Mutating a minibinder against an Armatimonadota protein

The target is a putative restriction endonuclease domain-containing protein from Armatimonadota.

Target sequence: MPQTLAVPVEDAHVAPANRKRFTRTECDFLERTGVLTERYELLNGEIIVNVGQNQPHAICVMRVILWLALVFGGDRILTQAPVEVAEADHAGNRPEPDVFVLEQPAAAYAQTPKGSDTRLVVEVADSTLRDDLQTKAALYARAGVPEYWVVDVPSRRLIAHLAPGPQGYTDVAAYAENETVAAQAAPGRPVRVAELLPPVQPSPAAGA

Starting binder: GKKKKEELKYKLELLIGLIEIILQQVVEEIRRFEEEGDDDPTEEEREEFEENVEKYIRIAKKFAKKLEEILEKLEEAEQ

This is the structural model for those sequences.
């Protein structure tokens, strides 16, 4: 049985008080003028440039993509693309989930999908993303994302967030790698958490 | 003109803030590596840390070059 987790009480992603907070408009200007060409997220006014994608993270993302494509159809899946946040969050936030599933094929959306247009958002966490995932869970809940999964690669578990509200998700449960989970949008299609995680690579046998 | 000069100053201001952010990401990477190093880091963990820091430094150098280009254009606009 999954372990119910207490709702987090601390927001670990806090920009220092004397550092400039960026807006979407400023980020758009930086992109348009060719200054900022790197992939990034905007989180609470802070530009987070994504440079560290190790191989376990990449394998996990691909396993999640492949499984979600089997369950929901690949035409409803987007990766590393923005999801629209709540109006109050818009000026200082533009998160980009690792993978998410839409209600309609992606090509049907003329504008950035709203959180309520998603069925499931998935973030694959490495040690560098721990603080940002608390901030992102709050953003996705306020955006109306109905279900949010964090695949915690170092700890080899999946944290499912359900029941979004203004204070975050109120139903948060951790699944160990030997347990199964299913998305609310596809309750008959469970997956063992270990199948979404990178393979455990045992040390080569000494002297082999 | 005056509008082009003001646009260059605005771009410069934003770029300085962006450079500060990139350097802060290096500081955060170091902090995380040291915090997670309760045990001795593996060779793979150390290589990943060094690779990430190197990538941030490369981006910071790119922004510094763009900063130099903007300053040159500002000098030309004052001629």
């Amino acid at each position: 049985m999954p372990q119910t987790l207490a709702v987090p009480v601390e927001d670990a992603h806090v920009a220092p008080a004397n550092r400039k907070r960026f807006t979407r408009t400023e980020c758009d200007f930086l992109e348009r003028t060719g200054v900022l060409t790197e992939r990034y997220e905007l989180l609470n006014g802070e530009i987070i440039v994504n440079v560290g994608q190790n191989q376990p993270h990449a394998i996990c993302v691909m396993r999640v993509i492949l499984w979600l494509a089997l369950v929901f159809g690949g035409d409803r899946i987007l990766t590393q693309a923005p999801v629209e946040v709540a109006e109050a969050d818009h000026a200082g936030n533009r998160p980009e989930p690792d993978v998410f599933v839409l209600e309609q094929p992606a090509a049907a959306y003329a504008q950035t999908p709203k959180g309520s247009d998603t069925r499931l958002v998935v973030e694959v966490a490495d040690s560098t993303l721990r603080d940002d995932l608390q901030t992102k869970a709050a953003l996705y809940a306020r955006a109306g994302v109905p279900e949010y999964w964090v695949v915690d690669v170092p700890s080899r578990r999946l944290i499912a967030h359900l029941a979004p509200g203004p204070q975050g998700y109120t139903d948060v449960a951790a699944y160990a790698e030997n347990e199964t989970v299913a998305a609310q949008a596809a309750p008959g299609r469970p997956v063992r958490v270990a199948e979404l995680l990178p393979p455990v690579q045992p040390s080569p046998a000494a002297g082999a | 003109g005056k509008k082009k000069k003001e646009e260059l100053k605005y771009k410069l201001e934003l770029l300085i803030g962006l450079i500060e952010i990139i350097l802060q990401q290096v500081v955060e990477e170091i902090r995380r590596f040291e915090e997670e190093g309760d045990d001795d880091p593996t060779e793979e963990e150390r290589e990943e840390f060094e690779e990430n820091v190197e990538k941030y430094i490369r981006i910071a150098k790119k922004f510094a070059k763009k900063l130099e280009e903007i300053l040159e254009k500002l000098e030309e606009a004052e001629q």

Every structure and binding outcome here is computed, and none is measured.

Q: The first parent, or best design so far, is the starting binder. Its E36, in helix 1, grazes target S127, while E48, in helix 2, hydrogen-bonds to target N54 and lies near the like-charged D126. Might E36I/E48P make it a weaker binder?

A: Not weaker, just about equivalent in the prediction, so the parent stays. Neither new residue keeps a steady contact, which suggests the old ones contribute little overall.

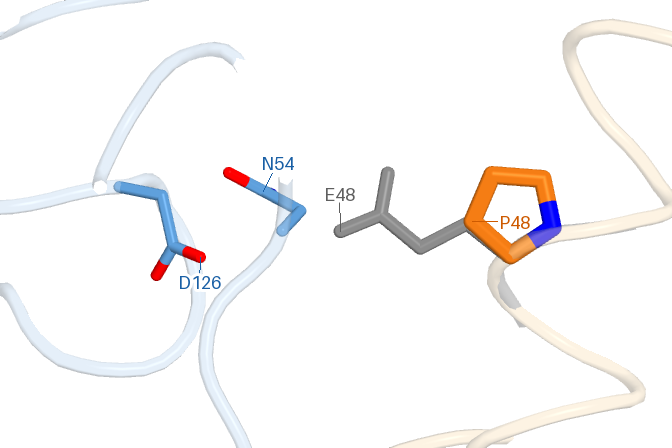
E48P is shown with target N54 and D126, with the old side chain gray, the new one orange and target residues blue. The close-ups each come from a single predicted structure, whose polar contacts are dashed; only those that persist from model to model count as bonds in the text.

Q: Binder I21, in helix 1, rests against target F22, E46 and I47. In which direction does I21Q/E48Y push binding?

A: Predicted binding stays roughly put, as does the parent. Q21 hydrogen-bonds to the backbone of target K20 and I47, and Y48 makes only glancing contact. Binder Q25 loses its bond to the target V49 backbone, so gains and losses may cancel.

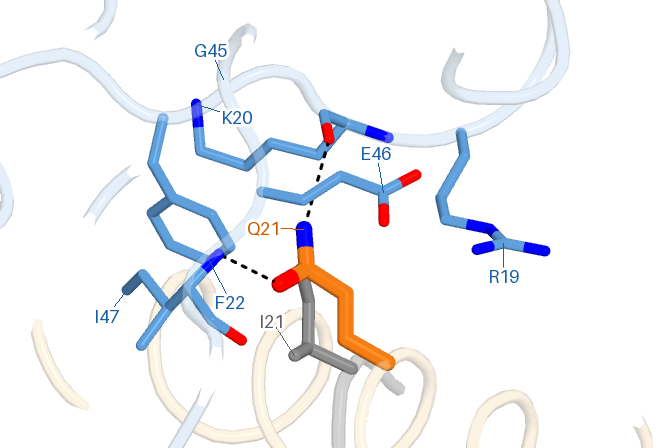
I21Q is shown with target K20, F22, E46 and I47.

Q: In helix 1, Q25 lies against target I48 and hydrogen-bonds to the V49 backbone, while R32 leans on target T128. Does Q25Y/R32N bind less well than the parent?

A: Yes, far less well by prediction. Y25 bonds to the backbone of target I47 instead, and N32 has no lasting contact. A ring may suit this strand less than a slender amide, though either mutation could be responsible.

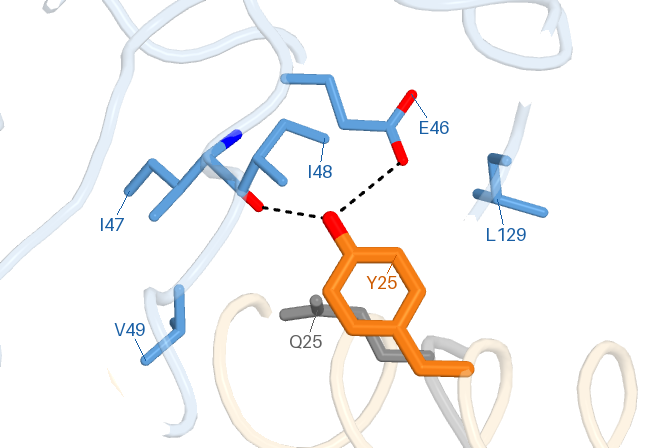
Q25Y is shown with target I47, I48 and V49.

Q: L18, in helix 1, touches target I47. K62, in helix 2, hydrogen-bonds to target T37 and forms a salt bridge with E38. Does L18V/K62H leave binding better or worse?

A: Far worse, the prediction says, and no reliable bound arrangement emerges. Both side chains shorten and histidine is mostly uncharged, so lost reach or charge is plausible, but there are no contacts to check.

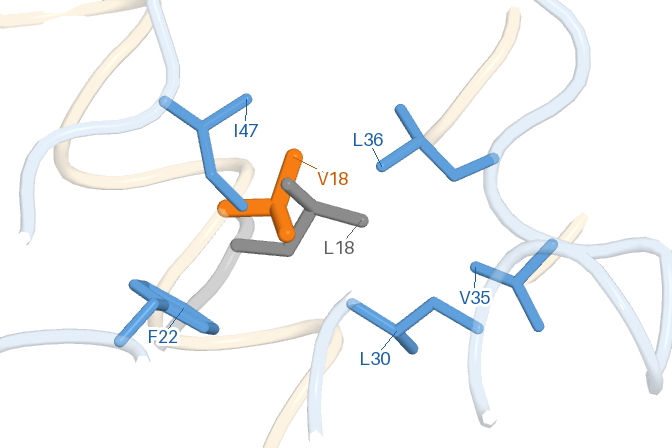
L18V is shown with target F22, L36 and I47.

Q: Binder L18 and I21 both touch target I47. Would L18V/I21V hurt the grip?

A: Yes, it is predicted to weaken greatly. V18 settles against target F22 rather than I47, and V21 only brushes the two. L18V is common to two poor variants, hinting that this hydrophobic patch needs leucine's reach.

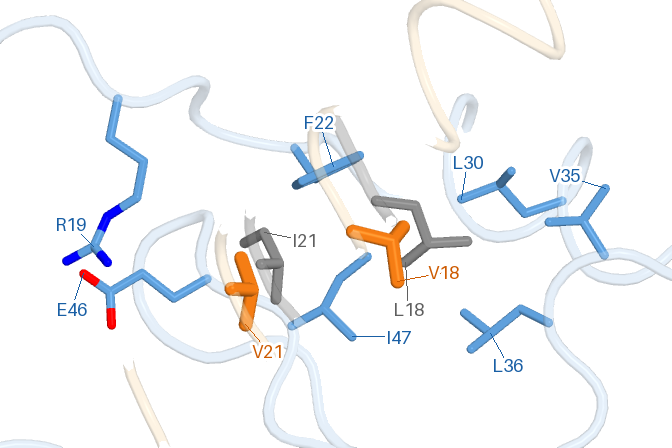
L18V and I21V are shown with target F22, L36 and I47.

Q: Return to binder E36, near target S127, and E48, bonded to target N54. What impact does E36I/E48Q have?

A: Computed binding strength is essentially unaffected, and the parent stands. I36 makes no steady contact. Q48 keeps the bond to N54 without a negative charge near target D126, so that repulsion apparently costs little.

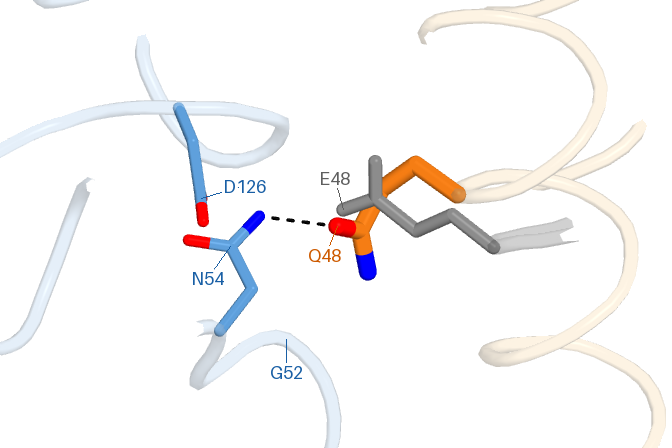
E48Q is shown with target N54 and D126.

Q: K66, in helix 2, touches target V35 and hydrogen-bonds to the G34 backbone, while Q25 bonds to the target V49 backbone. I wonder, is Q25W/K66N a weaker binder?

A: Yes, much weaker in the prediction, with no dependable placement on the target. A second aromatic residue at position 25 fares badly, although the shorter N66 may share the blame.

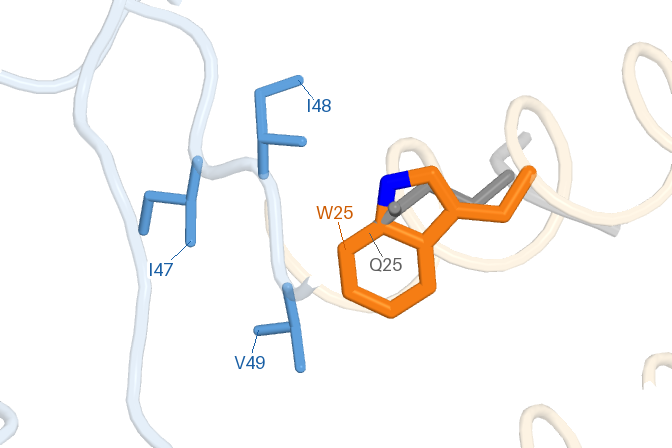
Q25W is shown with target I47, I48 and V49.

Q: Binder R32 rests on target T128, and F63, in helix 2, skims target V35, L36 and E38. Which way does R32Y/F63N move binding?

A: Downward, as modelled. Y32 holds no steady contact, N63 just grazes V35, and binder I22 loses target V49. Arginine's reach may be missed, or removing phenylalanine may loosen the packing between the helices.

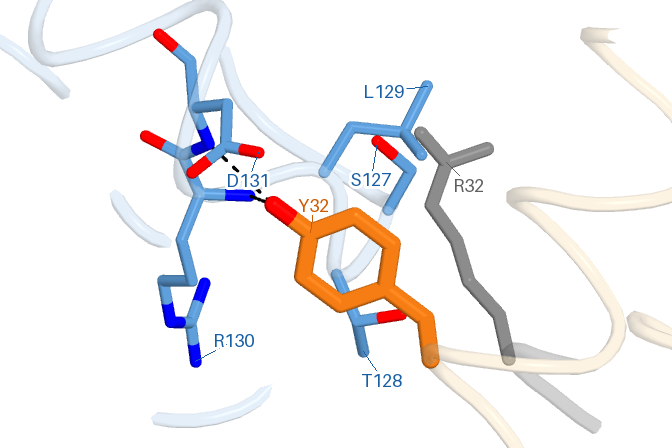
R32Y is shown with target S127, T128 and L129.

Q: Q24, in helix 1, lies against target R19, and its neighbor Q25 meets target I48 and V49. Does Q24Y/Q25W bind less well than the parent?

A: Yes, predicted binding is far poorer. Y24 touches target P16 and R19, and W25 spreads over I47, I48 and V49, but the backbone hydrogen bond is gone. Extra packing seems a poor substitute for glutamine's fit.

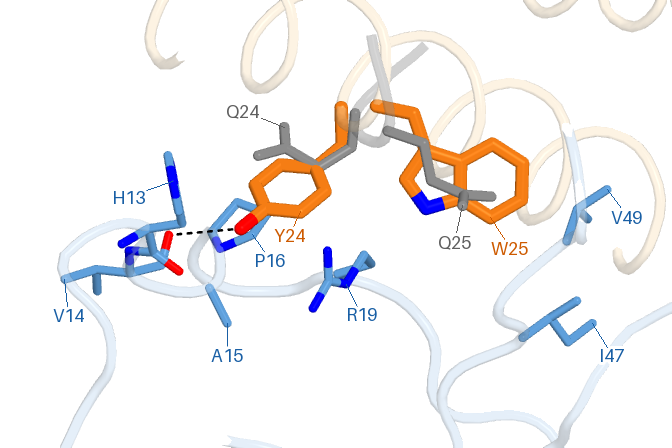
Q24Y and Q25W are shown with target P16, R19, I47 and V49.

Q: In helix 1, E29 and E36 lightly touch target T128 and S127, respectively. Is binding better or worse with E29H/E36R?

A: Neither; it looks about equal in the prediction, and the parent remains. Neither replacement engages the target steadily, so these positions are probably peripheral.

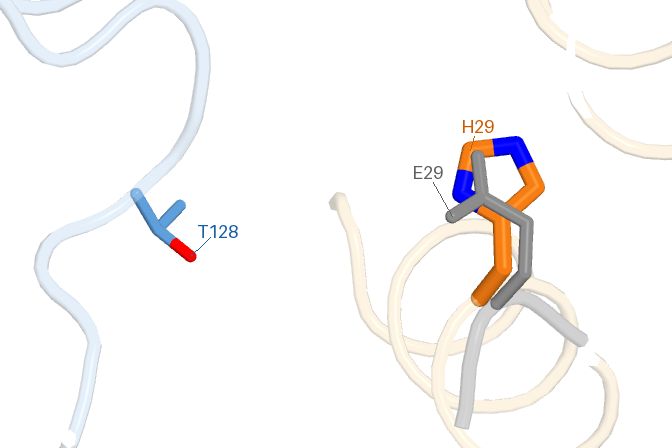
E29H is shown with target T128.

Q: E7, early in helix 1, grazes target F29, and R32 contacts target T128. Would E7I/R32K hurt the grip?

A: Yes, it is expected to weaken. I7 finds no steady partner, and K32 only skims target S127, T128 and L129. Positive charge alone may not replace arginine's broad tip, though position 32 never changes alone.

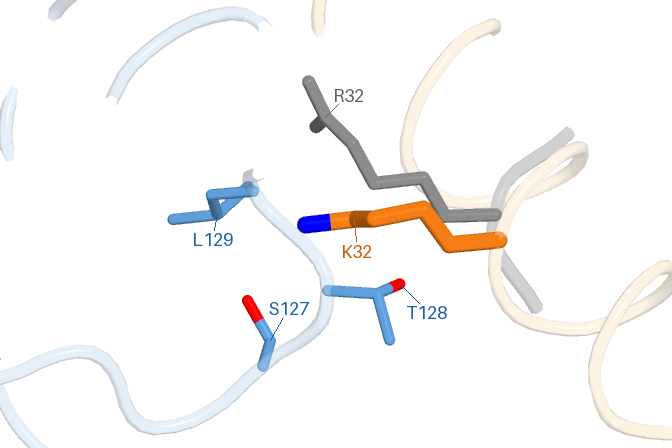
R32K is shown with target S127, T128 and L129.

Q: Y10, in helix 1, lies against target F29, while K66 meets target G34 and V35. How does Y10W/K66M affect binding strength?

A: Predicted strength hardly changes, so the parent is kept. W10 also reaches target E26, and M66 keeps V35 but loses the G34 bond. That bond looks dispensable here, which points further toward Q25W in the earlier Q25W/K66N result.

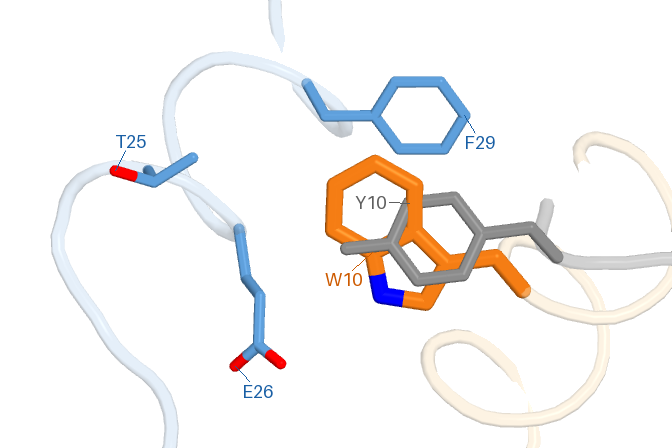
Y10W is shown with target E26 and F29.

Q: L14, in helix 1, nestles among target K20, E26, F29 and L30, and K62 pairs with target T37 and E38. Might L14T/K62R be a weaker binder?

A: Yes, far weaker by computation, and no trustworthy bound structure appears. Small, polar threonine would probably fill leucine's hydrophobic site poorly, but this pair alone cannot separate the mutations.

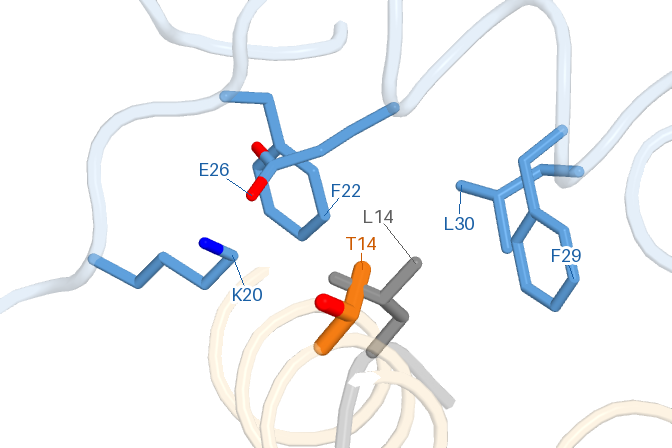
L14T is shown with target E26, F29 and L30.

Q: L15, in helix 1, just grazes target V35, and K62 bonds to target T37 and E38. In which direction does L15T/K62R push binding?

A: Upward, in the prediction, and this becomes the parent. T15 sits against V35. R62 keeps both of lysine's interactions and adds a hydrogen bond to the V35 backbone, though binder K66 loses its bond to target G34. Arginine's branched tip may suit this loop, but T15 could contribute too. Since R62 is tolerated, L14T probably caused the previous drop.

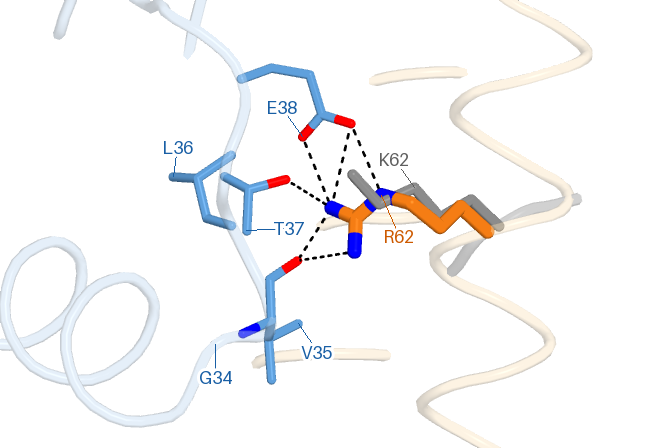
K62R is shown with target V35, T37 and E38.

Q: In this parent, I21 contacts target F22 and I47, and E48 hydrogen-bonds to target N54. Does I21S/E48D bind less well?

A: No, it is predicted to bind better, and it becomes the parent. S21 barely reaches F22 and I47, and D48 makes no steady contact; the contacts do not explain the gain. Position 21 apparently need not be large, which strengthens the case against L18V in L18V/I21V.

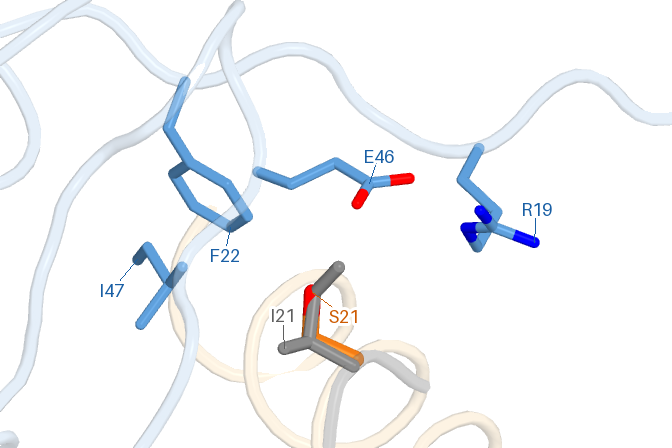
I21S is shown with target F22 and I47.

Q: Binder Y10 rests on target F29, while E69, in helix 2, has no steady target contact. Does Y10R/E69R leave binding better or worse?

A: Worse, as computed. R10 still lies on F29, and R69 stays unengaged. Binder R62 loses its hydrogen bonds to target V35 and T37, while K66 gains bonds to the G34 and V35 backbone. The added positive charge may rearrange how helix 2 meets this loop.

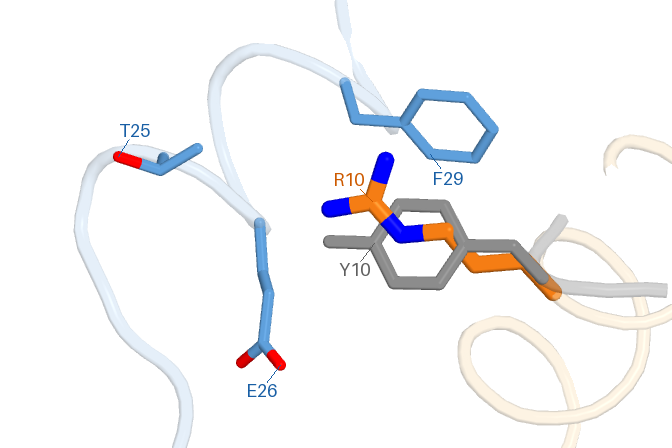
Y10R is shown with target E26 and F29.

Q: I59, in helix 2, touches target E38, and Y10 touches target F29. Would Y10R/I59V hurt the grip?

A: No, predicted binding holds about steady, and the parent stays. Both positions keep their partners. Binder Q24 gains a bond to target R19 as K55 loses one to the target V51 backbone. R10 seems tolerable, making E69R the likelier cause of the previous decline.

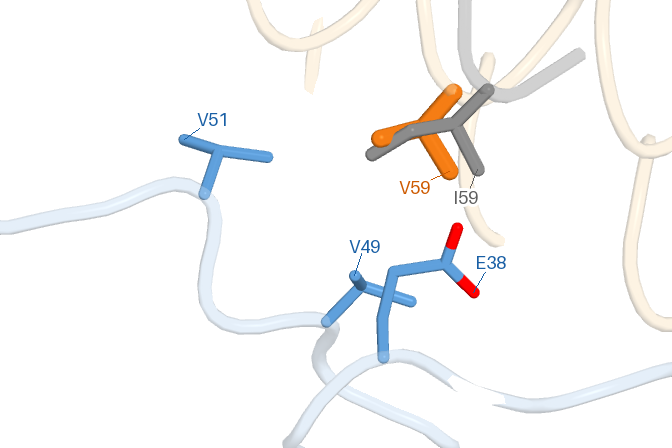
I59V is shown with target E38, V49 and V51.

The best design carries L15T/I21S/E48D/K62R. It is predicted to bind far better than the starting binder, with a confidently modelled interface.

Final binder: GKKKKEELKYKLELTIGLIESILQQVVEEIRRFEEEGDDDPTEEEREDFEENVEKYIRIAKRFAKKLEEILEKLEEAEQ

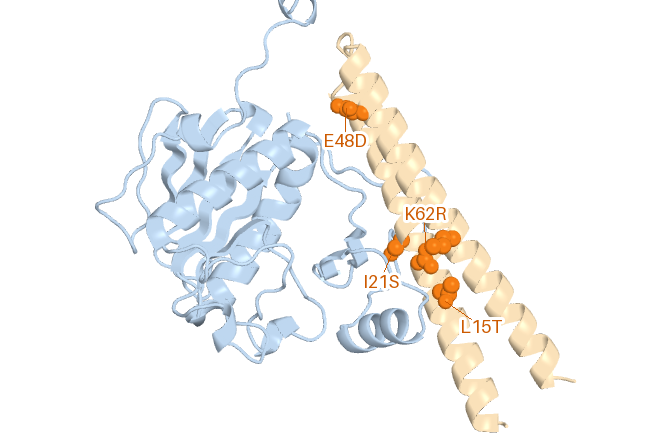
The whole final complex is shown with the target pale blue, the binder pale orange and side chains that differ from the start as orange spheres.

What, then, does this target want? With the caution that mutations always come in pairs here, the predictions favor full-sized hydrophobic side chains in helix 1: L14 against target F29 and L30, and L18 against target L36 and I47. They favor Q25 bonding to the target V49 backbone and R32 reaching target T128. In helix 2, they favor R62 across target V35, T37 and E38, together with T15 from helix 1 on V35. Binder K11 on target F29, T33 and V35, and K55 and Y56 on target V51, complete much of the interface but go untested.

Binder positions 10, 21, 29, 36 and 48 appear flexible, with S21 and D48 preferred as a pair. The predictions argue against shrinking L14 or L18, placing an aromatic ring at 25 or replacing R32 and, more tentatively, against F63N and E69R.